# Substitutions in a minibinder against a bS18 acetyltransferase

An arginine, in the middle of a run of three basic residues, marked one side of the site on [ribosomal protein bS18]-alanine N-acetyltransferase from Eubacteriales. The site consisted mostly of strands and loops, and the minibinder had 72 residues. All structures and binding effects here, however plausible, were predicted and not measured.

Target: MKWKVRKAALSDLESIVRIDRASHAIPWPQEALGDCITGREAILILVCRQDMPGAPAGFAAGRFLSGEFEILNIAVTPKRRNRGLGHLLMDGLREEAVRRGCHTWILEVREGNLAARHLYESCGFVEVGKRRGYYADTGEAAILMAGRLSGDLEE

Starting binder: MDFEKMTLDEQDRAERENPAYFAMHMSQARRRGRAVAARLYLEGRDSTDGLTPEEREVYEAFARNAELRRAR

Computed backbone of the complex, before any changes:
């Protein structure tokens, strides 16, 4: 079984919404996901089986800044978690950010989301700061994480 | 709505109230401050020397509202 990453199109929106709702306690509105597909300074990518390109198992969204790439959302359908799909999505975002000339990537993540923080650390992110009390629903801090976007990550 | 005319505190409040709706439309000033903070850390920089006036302004606003790790 081989997995592929591709850019989303608006025809994928229903599947993306379904994955987001199954993956997050507070999912994004459909309009916001659609804006990531169509926005000039945004990107949304999918991971699908190579033989089932119309049936995504996960997505990731980001936004291009001047030289920096921000990861906004990442989700893998619950039944397909812990199979390396999160890493495939992160690799796909890295490729797109590098193609657009970004040299740094950044994100914020809930302090208590240890699974996501471990994924990001495995991709070379480090904690660079926090914002206490950021998430109103839980009172959790937002952890600011960042990493370099280059093939020379060993430096 | 024009986030570039809001103060940085007003932008932060708007984002907290509806983060998913504003993911694509949040003020670039706040995002820039975060990005500058990350860049300084990754570069091992211990001062704001060499930042543009705009970068310094957005970085300092972000730093007042965050606990940043320093690489010095």
């Amino acid at each position: 079984m081989k997995w592929k990453v591709r850019k989303a199109a608006l025809s994928d929106l229903e599947s993306i919404v379904r994955i987001d709702r199954a993956s997050h306690a507070i999912p994004w509105p459909q309009e916001a996901l659609g804006d990531c597909i169509t926005g000039r300074e945004a990107i949304l990518i999918l991971v699908c089986r190579q033989d089932m390109p119309g049936a995504p198992a996960g997505f990731a969204a980001g936004r291009f800044l001047s030289g920096e790439f921000e990861i906004l959302n990442i989700a893998v359908t619950p039944k397909r978690r812990n199979r390396g799909l999160g890493h495939l999505l992160m690799d796909g975002l890295r490729e797109e950010a590098v193609r657009r000339g970004c040299h740094t990537w950044i994100l914020e993540v809930r302090e208590g989301n240890l699974a996501a923080r471990h994924l990001y650390e495995s991709c070379g992110f480090v904690e660079v700061g926090k914002r206490r009390g950021y998430y109103a629903d839980t009172g959790e801090a937002a952890i600011l994480m960042a990493g370099r976007l280059s093939g020379d990550l060993e430096e | 709505m024009d986030f570039e005319k809001m103060t940085l505190d007003e932008q932060d409040r708007a984002e907290r109230e509806n983060p998913a709706y504003f993911a694509m439309h949040m003020s670039q000033a706040r995002r820039r401050g975060r990005a500058v903070a990350a860049r300084l850390y990754l570069e091992g920089r211990d001062s704001t020397d060499g930042l543009t006036p705009e970068e310094r302004e957005v970085y300092e606003a972000f730093a007042r509202n965050a606990e940043l790790r320093r690489a010095r």

Each step made two substitutions in the binder and was compared with the parent sequence, the best design up to that point.

## Step 1

R16->K changed a helix 1 residue that hydrogen-bonded to the target's G133 backbone and packed on Y134. R31->M, in helix 2, removed an arginine that lay against target R63 and L65 and paired with E70. Predicted affinity held level, and the parent sequence stayed. K16 only grazed the target, while M31 packed along target R63, L65 and E68 to E70, perhaps offsetting the lost polar bonds.

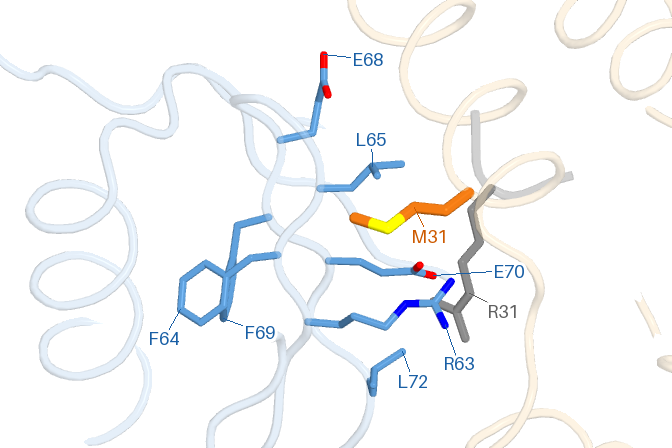
R31->M near target R63, L65 and E70, with the old side chain gray, the new one orange and target residues blue. Throughout, dashed lines are the polar contacts of just the one model drawn; some don't hold up in repeat predictions, and the text doesn't count them.

## Step 2

P19->S replaced a loop proline with no steady contact, and Q28->K a helix 2 glutamine that brushed target R63. Predicted affinity rose, and both substitutions were kept. The pose shifted, but neither new residue held a contact, leaving the gain unexplained.

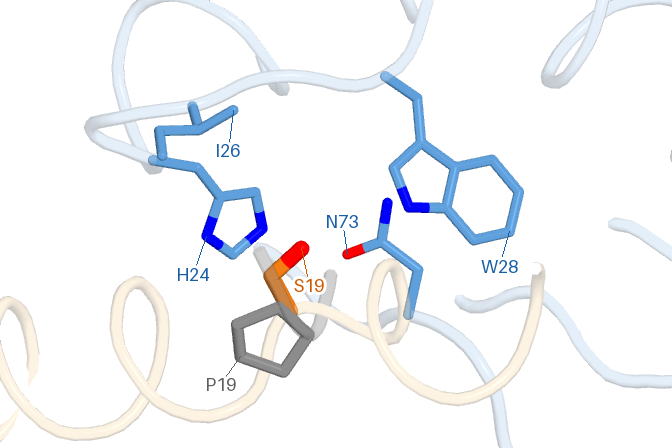
P19->S near target I26 and W28, with the old binder overlaid on the new pose.

## Step 3

L8->N altered a helix 1 position without steady contacts. L42->K replaced a helix 2 leucine that packed on target A146 and G147 and made a backbone hydrogen bond to R148. Predicted affinity fell sharply, and the pair was dropped. No reliable pose emerged; a charge probably suited that small nonpolar patch poorly.

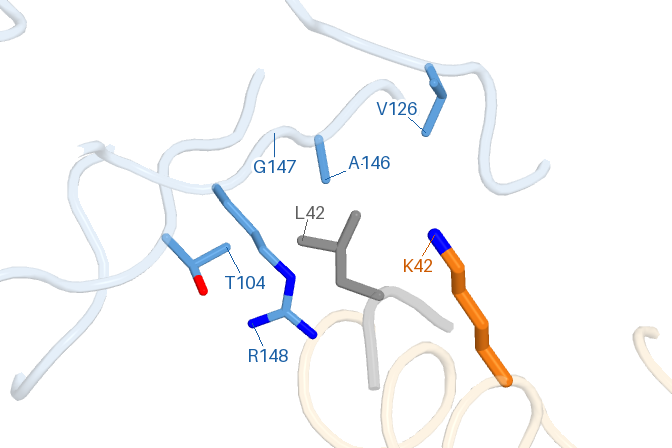
L42->K near target A146, G147 and R148, overlaid on the parent pose.

## Step 4

Y21->I removed a loop ring lying on target W28 and P29, while R31->F replaced the partner of target E70. The variant was set aside after predicted affinity fell. In a shifted pose, F31 spread across the strands as far as target I106, but I21 lost touch. The extra packing apparently could not repay the lost ring contact and salt bridge.

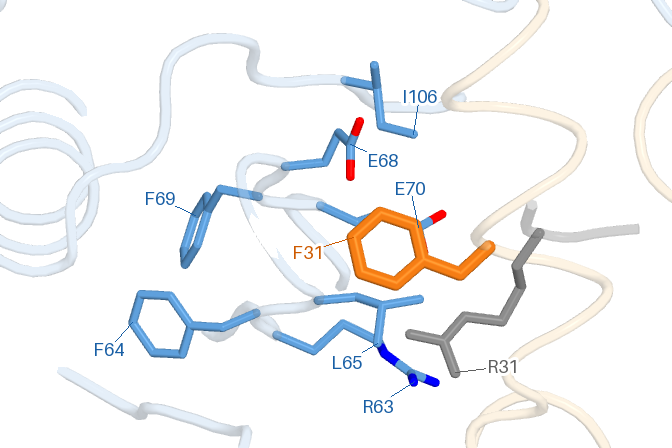
R31->F among target R63, L65, E70 and I106.

## Step 5

Two loop residues changed, M24->L and A66->W. The methionine had packed on target W28, and the alanine on target R131. Predicted affinity rose, making this the parent sequence. The pose moved, and L24 met target A32 and made a backbone hydrogen bond to R63. W66 packed on target E108, G129, K130, R131, Y134, A142 and L144. Its broad indole likely filled space that alanine left empty, although L24 may have contributed.

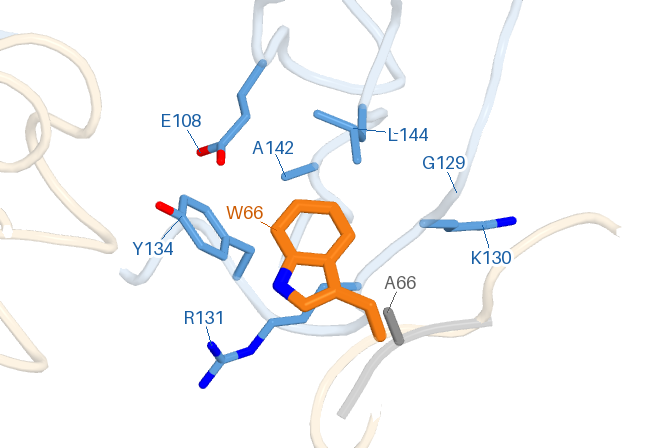
A66->W among target E108, R131, Y134 and L144.

## Step 6

E17->G changed a helix 1 residue with no steady contact, and A37->N a helix 2 alanine just reaching target V128. A steep fall in predicted affinity ruled out the pair. The complex could not be modelled confidently, possibly because both new residues favor helices less.

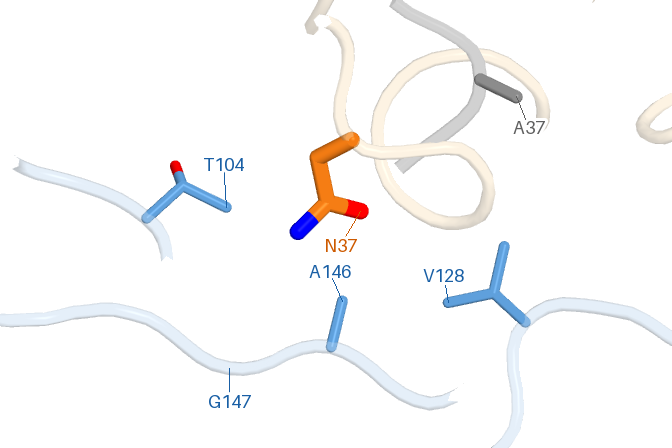
A37->N near target V128 and A146, overlaid on the parent pose.

## Step 7

E15->L removed a helix 1 hydrogen bond to target Y134, and W66->S removed the indole spanning target R131 and its neighbors. Predicted affinity fell, so neither was retained. L15 made no steady contact, and S66 only skimmed target K130 and R131. Either loss could have been responsible.

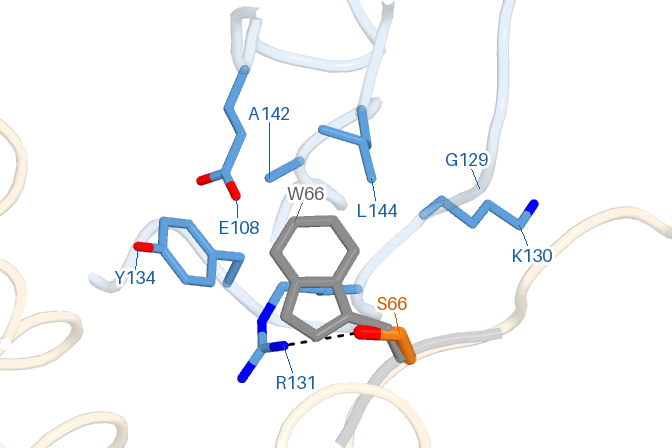
W66->S near target K130, R131 and Y134.

## Step 8

E17->K reversed a charge that had no target partner, and L24->R replaced the leucine on target A32. Predicted affinity was essentially unchanged, and the parent sequence stood. Neither new side chain engaged the target, though binder F22 gained packing on target W28. The leucine's contact seemed dispensable.

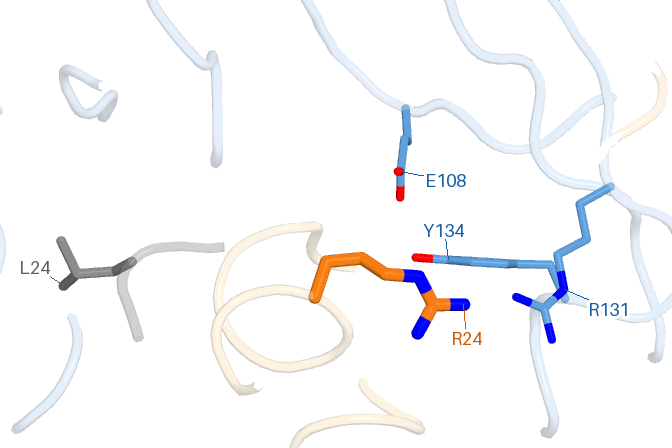
L24->R with target E108, R131 and Y134, the old binder overlaid on the new pose.

## Step 9

L24->D and W66->Q put polar side chains in place of those packed on target A32 and around target R131. Predicted affinity fell a long way, and both were discarded. D24 kept only the backbone bond to target R63, and Q66 packed on target R131 alone. Losing the indole probably mattered, but since the serine variant fell less, aspartate may have added a cost.

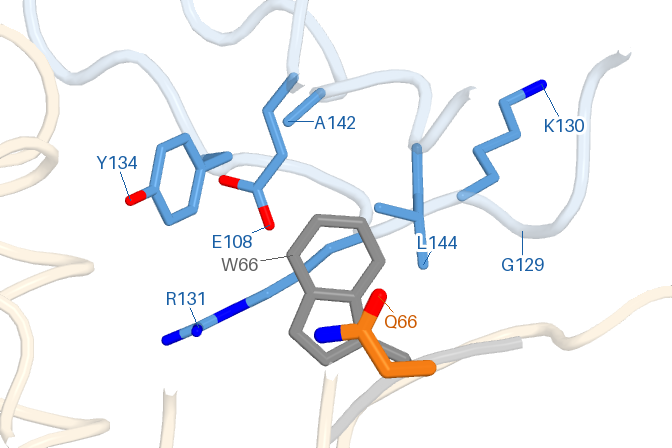
W66->Q near target E108, R131 and L144.

## Step 10

M26->D changed a loop residue in marginal contact with target R63, and D46->N a loop residue without steady contacts. Both entered the parent sequence, as predicted affinity rose. D26 still only brushed target R63 and N46 remained free, while binder A23 gained packing on target L72. An acid near the arginine may have helped, though no salt bridge appeared.

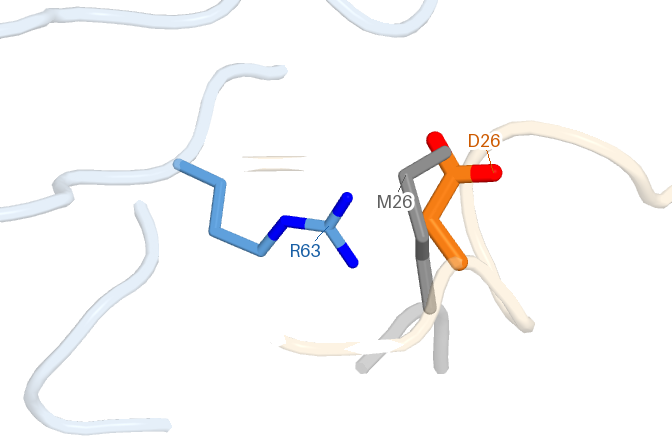
M26->D beside target R63.

## Step 11

W66->Y exchanged the widely packed indole for a phenol, and L68->F enlarged a loop residue grazing target V128 and G129. Predicted affinity fell, and the parent sequence was retained. With the pose shifted, F68 packed on target V128. Y66 hydrogen-bonded to target E108 and packed on K130 and R131, but no longer on Y134, A142 or L144, suggesting that the smaller ring covered too little.

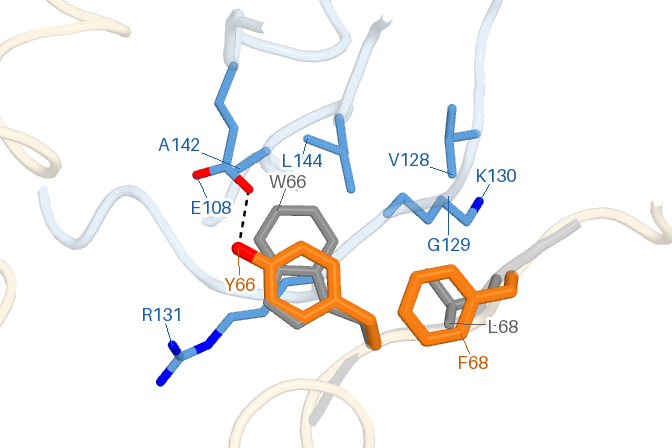
W66->Y and L68->F near target E108, V128 and R131.

## Step 12

D12->E lengthened a helix 1 acid that by then had no steady partner. R32->L replaced a helix 2 residue at the fringe of target L65. There was no clear change in predicted affinity, and neither was adopted. The pose shifted and L32 packed on target L65 without evident benefit; E12 stayed unengaged.

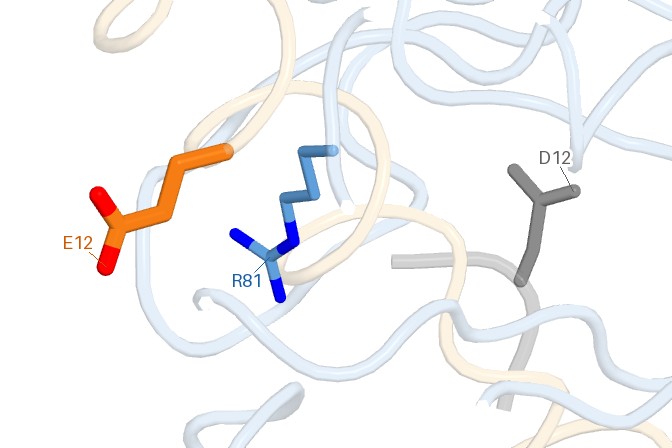
D12->E with target R81, the old binder overlaid on the new pose.

## Step 13

Y21->F removed the hydroxyl from a ring no longer in steady contact, and L68->A shortened the leucine bordering target V128 and G129. Predicted affinity fell, and the pair went no further. F21 reached target W28 and A68 remained marginal. The shifted pose took binder R34 off target I106, a possible cause.

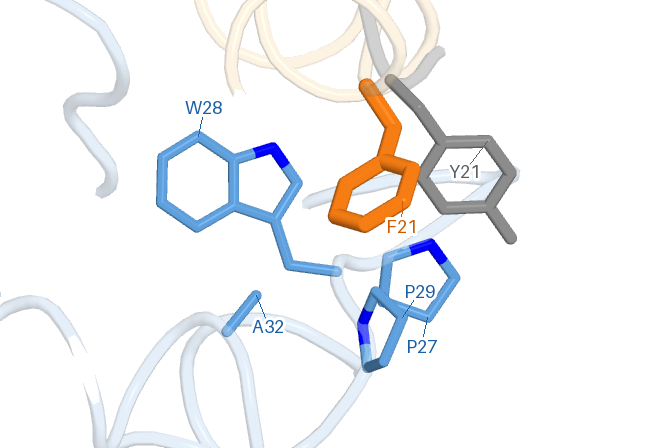
Y21->F near target W28 and P29.

## Step 14

S19->F enlarged a loop residue with no steady contact. R31->M removed the arginine bonded to target E70 and the F64 backbone. This variant was rejected on a fall in predicted affinity. F19 packed on target Y134 and Y135, and M31 kept much of the strand packing, but binder A23 lost hold of target R63 and L72. Methionine had been tolerated in step 1, so F19 or the changed parent sequence may have made the difference.

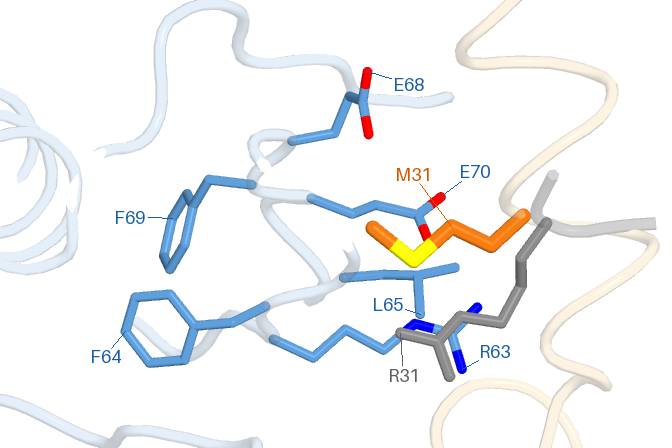
R31->M near target F64, L65 and E70.

## Step 15

L42->K again replaced the leucine on target A146 and G147. E67->F removed a loop glutamate that paired with target R132 and made a backbone hydrogen bond to K130. Predicted affinity fell heavily, and neither was kept. As in step 3, no trustworthy pose was found, which cast suspicion on the shared lysine, though the lost salt bridge could also have hurt.

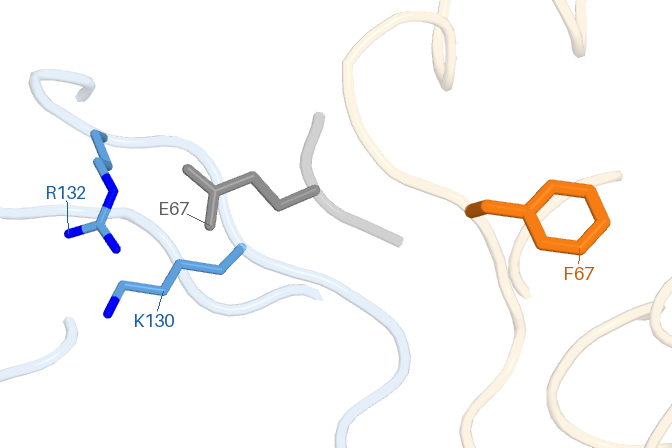
E67->F near target K130 and R132, overlaid on the parent pose.

## Step 16

A38->D changed a helix 2 alanine lightly touching target I106, V128 and A146, and N65->T a helix 3 residue packed on target R131. The fall in predicted affinity was large, and the parent sequence remained. The pose was uncertain, but an acid forced against that nonpolar surface was a plausible cause.

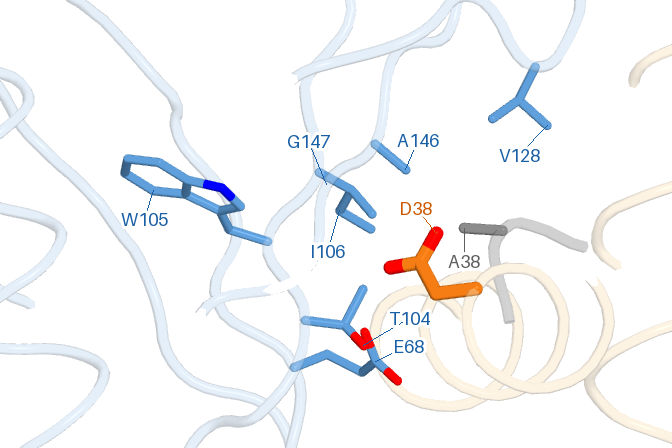
A38->D near target I106, V128 and A146, overlaid on the parent pose.

## Step 17

In helix 2, R34->V removed salt bridges to target E70 and E108, and A35->E replaced an alanine resting on target E68. Predicted affinity fell markedly, and both were abandoned. V34 still packed on target I106 and L144, while E35 sat against the like charge of target E68. Both probably worsened the match to this acidic patch.

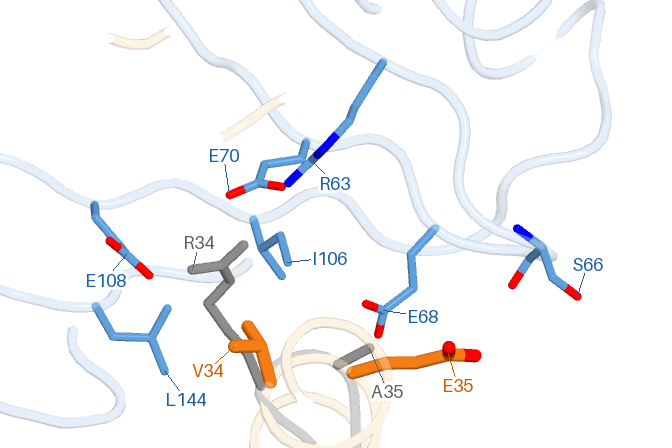
R34->V and A35->E near target E68, E70 and E108.

## Step 18

E17->D shortened the unpartnered helix 1 acid, and A35->R enlarged the residue on target E68. Predicted affinity fell, leaving the parent sequence in place. D17 stayed free, and R35 packed on target E68 without a salt bridge. The pose shifted and binder R31 lost its bonds to target F64 and E70, hinting that position 35 had little room.

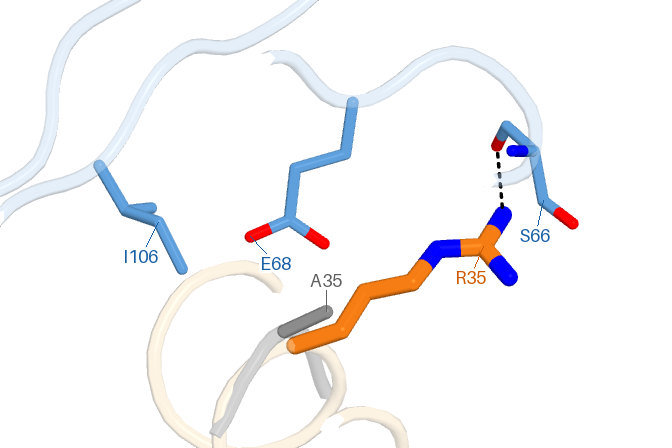
A35->R near target S66 and E68.

## Step 19

Y41->P replaced a helix 2 ring packed on target V126 and V128, and N65->Y enlarged the residue against target R131. Predicted affinity fell severely, and the pair was not kept. No dependable pose was obtained. Proline probably disrupted the helix as well as removing the ring, though Y65 was not tested alone.

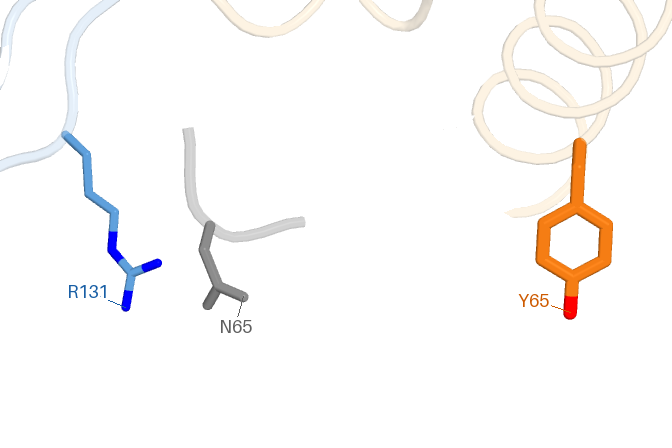
N65->Y beside target R131, overlaid on the parent pose.

## The resulting design

The best design came from step 10 and carried P19->S, M24->L, M26->D, Q28->K, D46->N and A66->W. Its interface was modelled confidently, and its predicted affinity was far above that of the start.

Final binder: MDFEKMTLDEQDRAERENSAYFALHDSKARRRGRAVAARLYLEGRNSTDGLTPEEREVYEAFARNWELRRAR

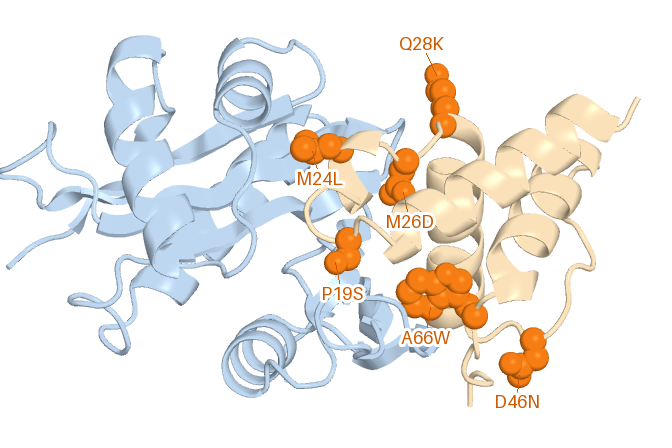
The final complex, with the target pale blue, the binder pale orange and side chains differing from the start as orange spheres.

## What the predictions favored

Because substitutions came in pairs, each preference was an inference. The predictions favored tryptophan at binder position 66, covering the target surface around R131, Y134 and L144. Beside it, binder E67 paired with target R132, and the backbones of binder E67 and R69 bonded to the target strand at K130 and V128.

Along helix 2, they favored R34 facing target E70 and E108 and, less firmly, R31 on target E70. Small alanines suited binder positions 35, 37 and 38, with Y41 on target V126 and V128 and L42 on target A146 and G147. The changes to avoid were charges at binder 38 or 42, an acid facing target E68, helix-breaking residues and smaller side chains at 66. Extra aromatic contacts at binder 19, 21, 31 or 68 brought no predicted gain in the pairs tried.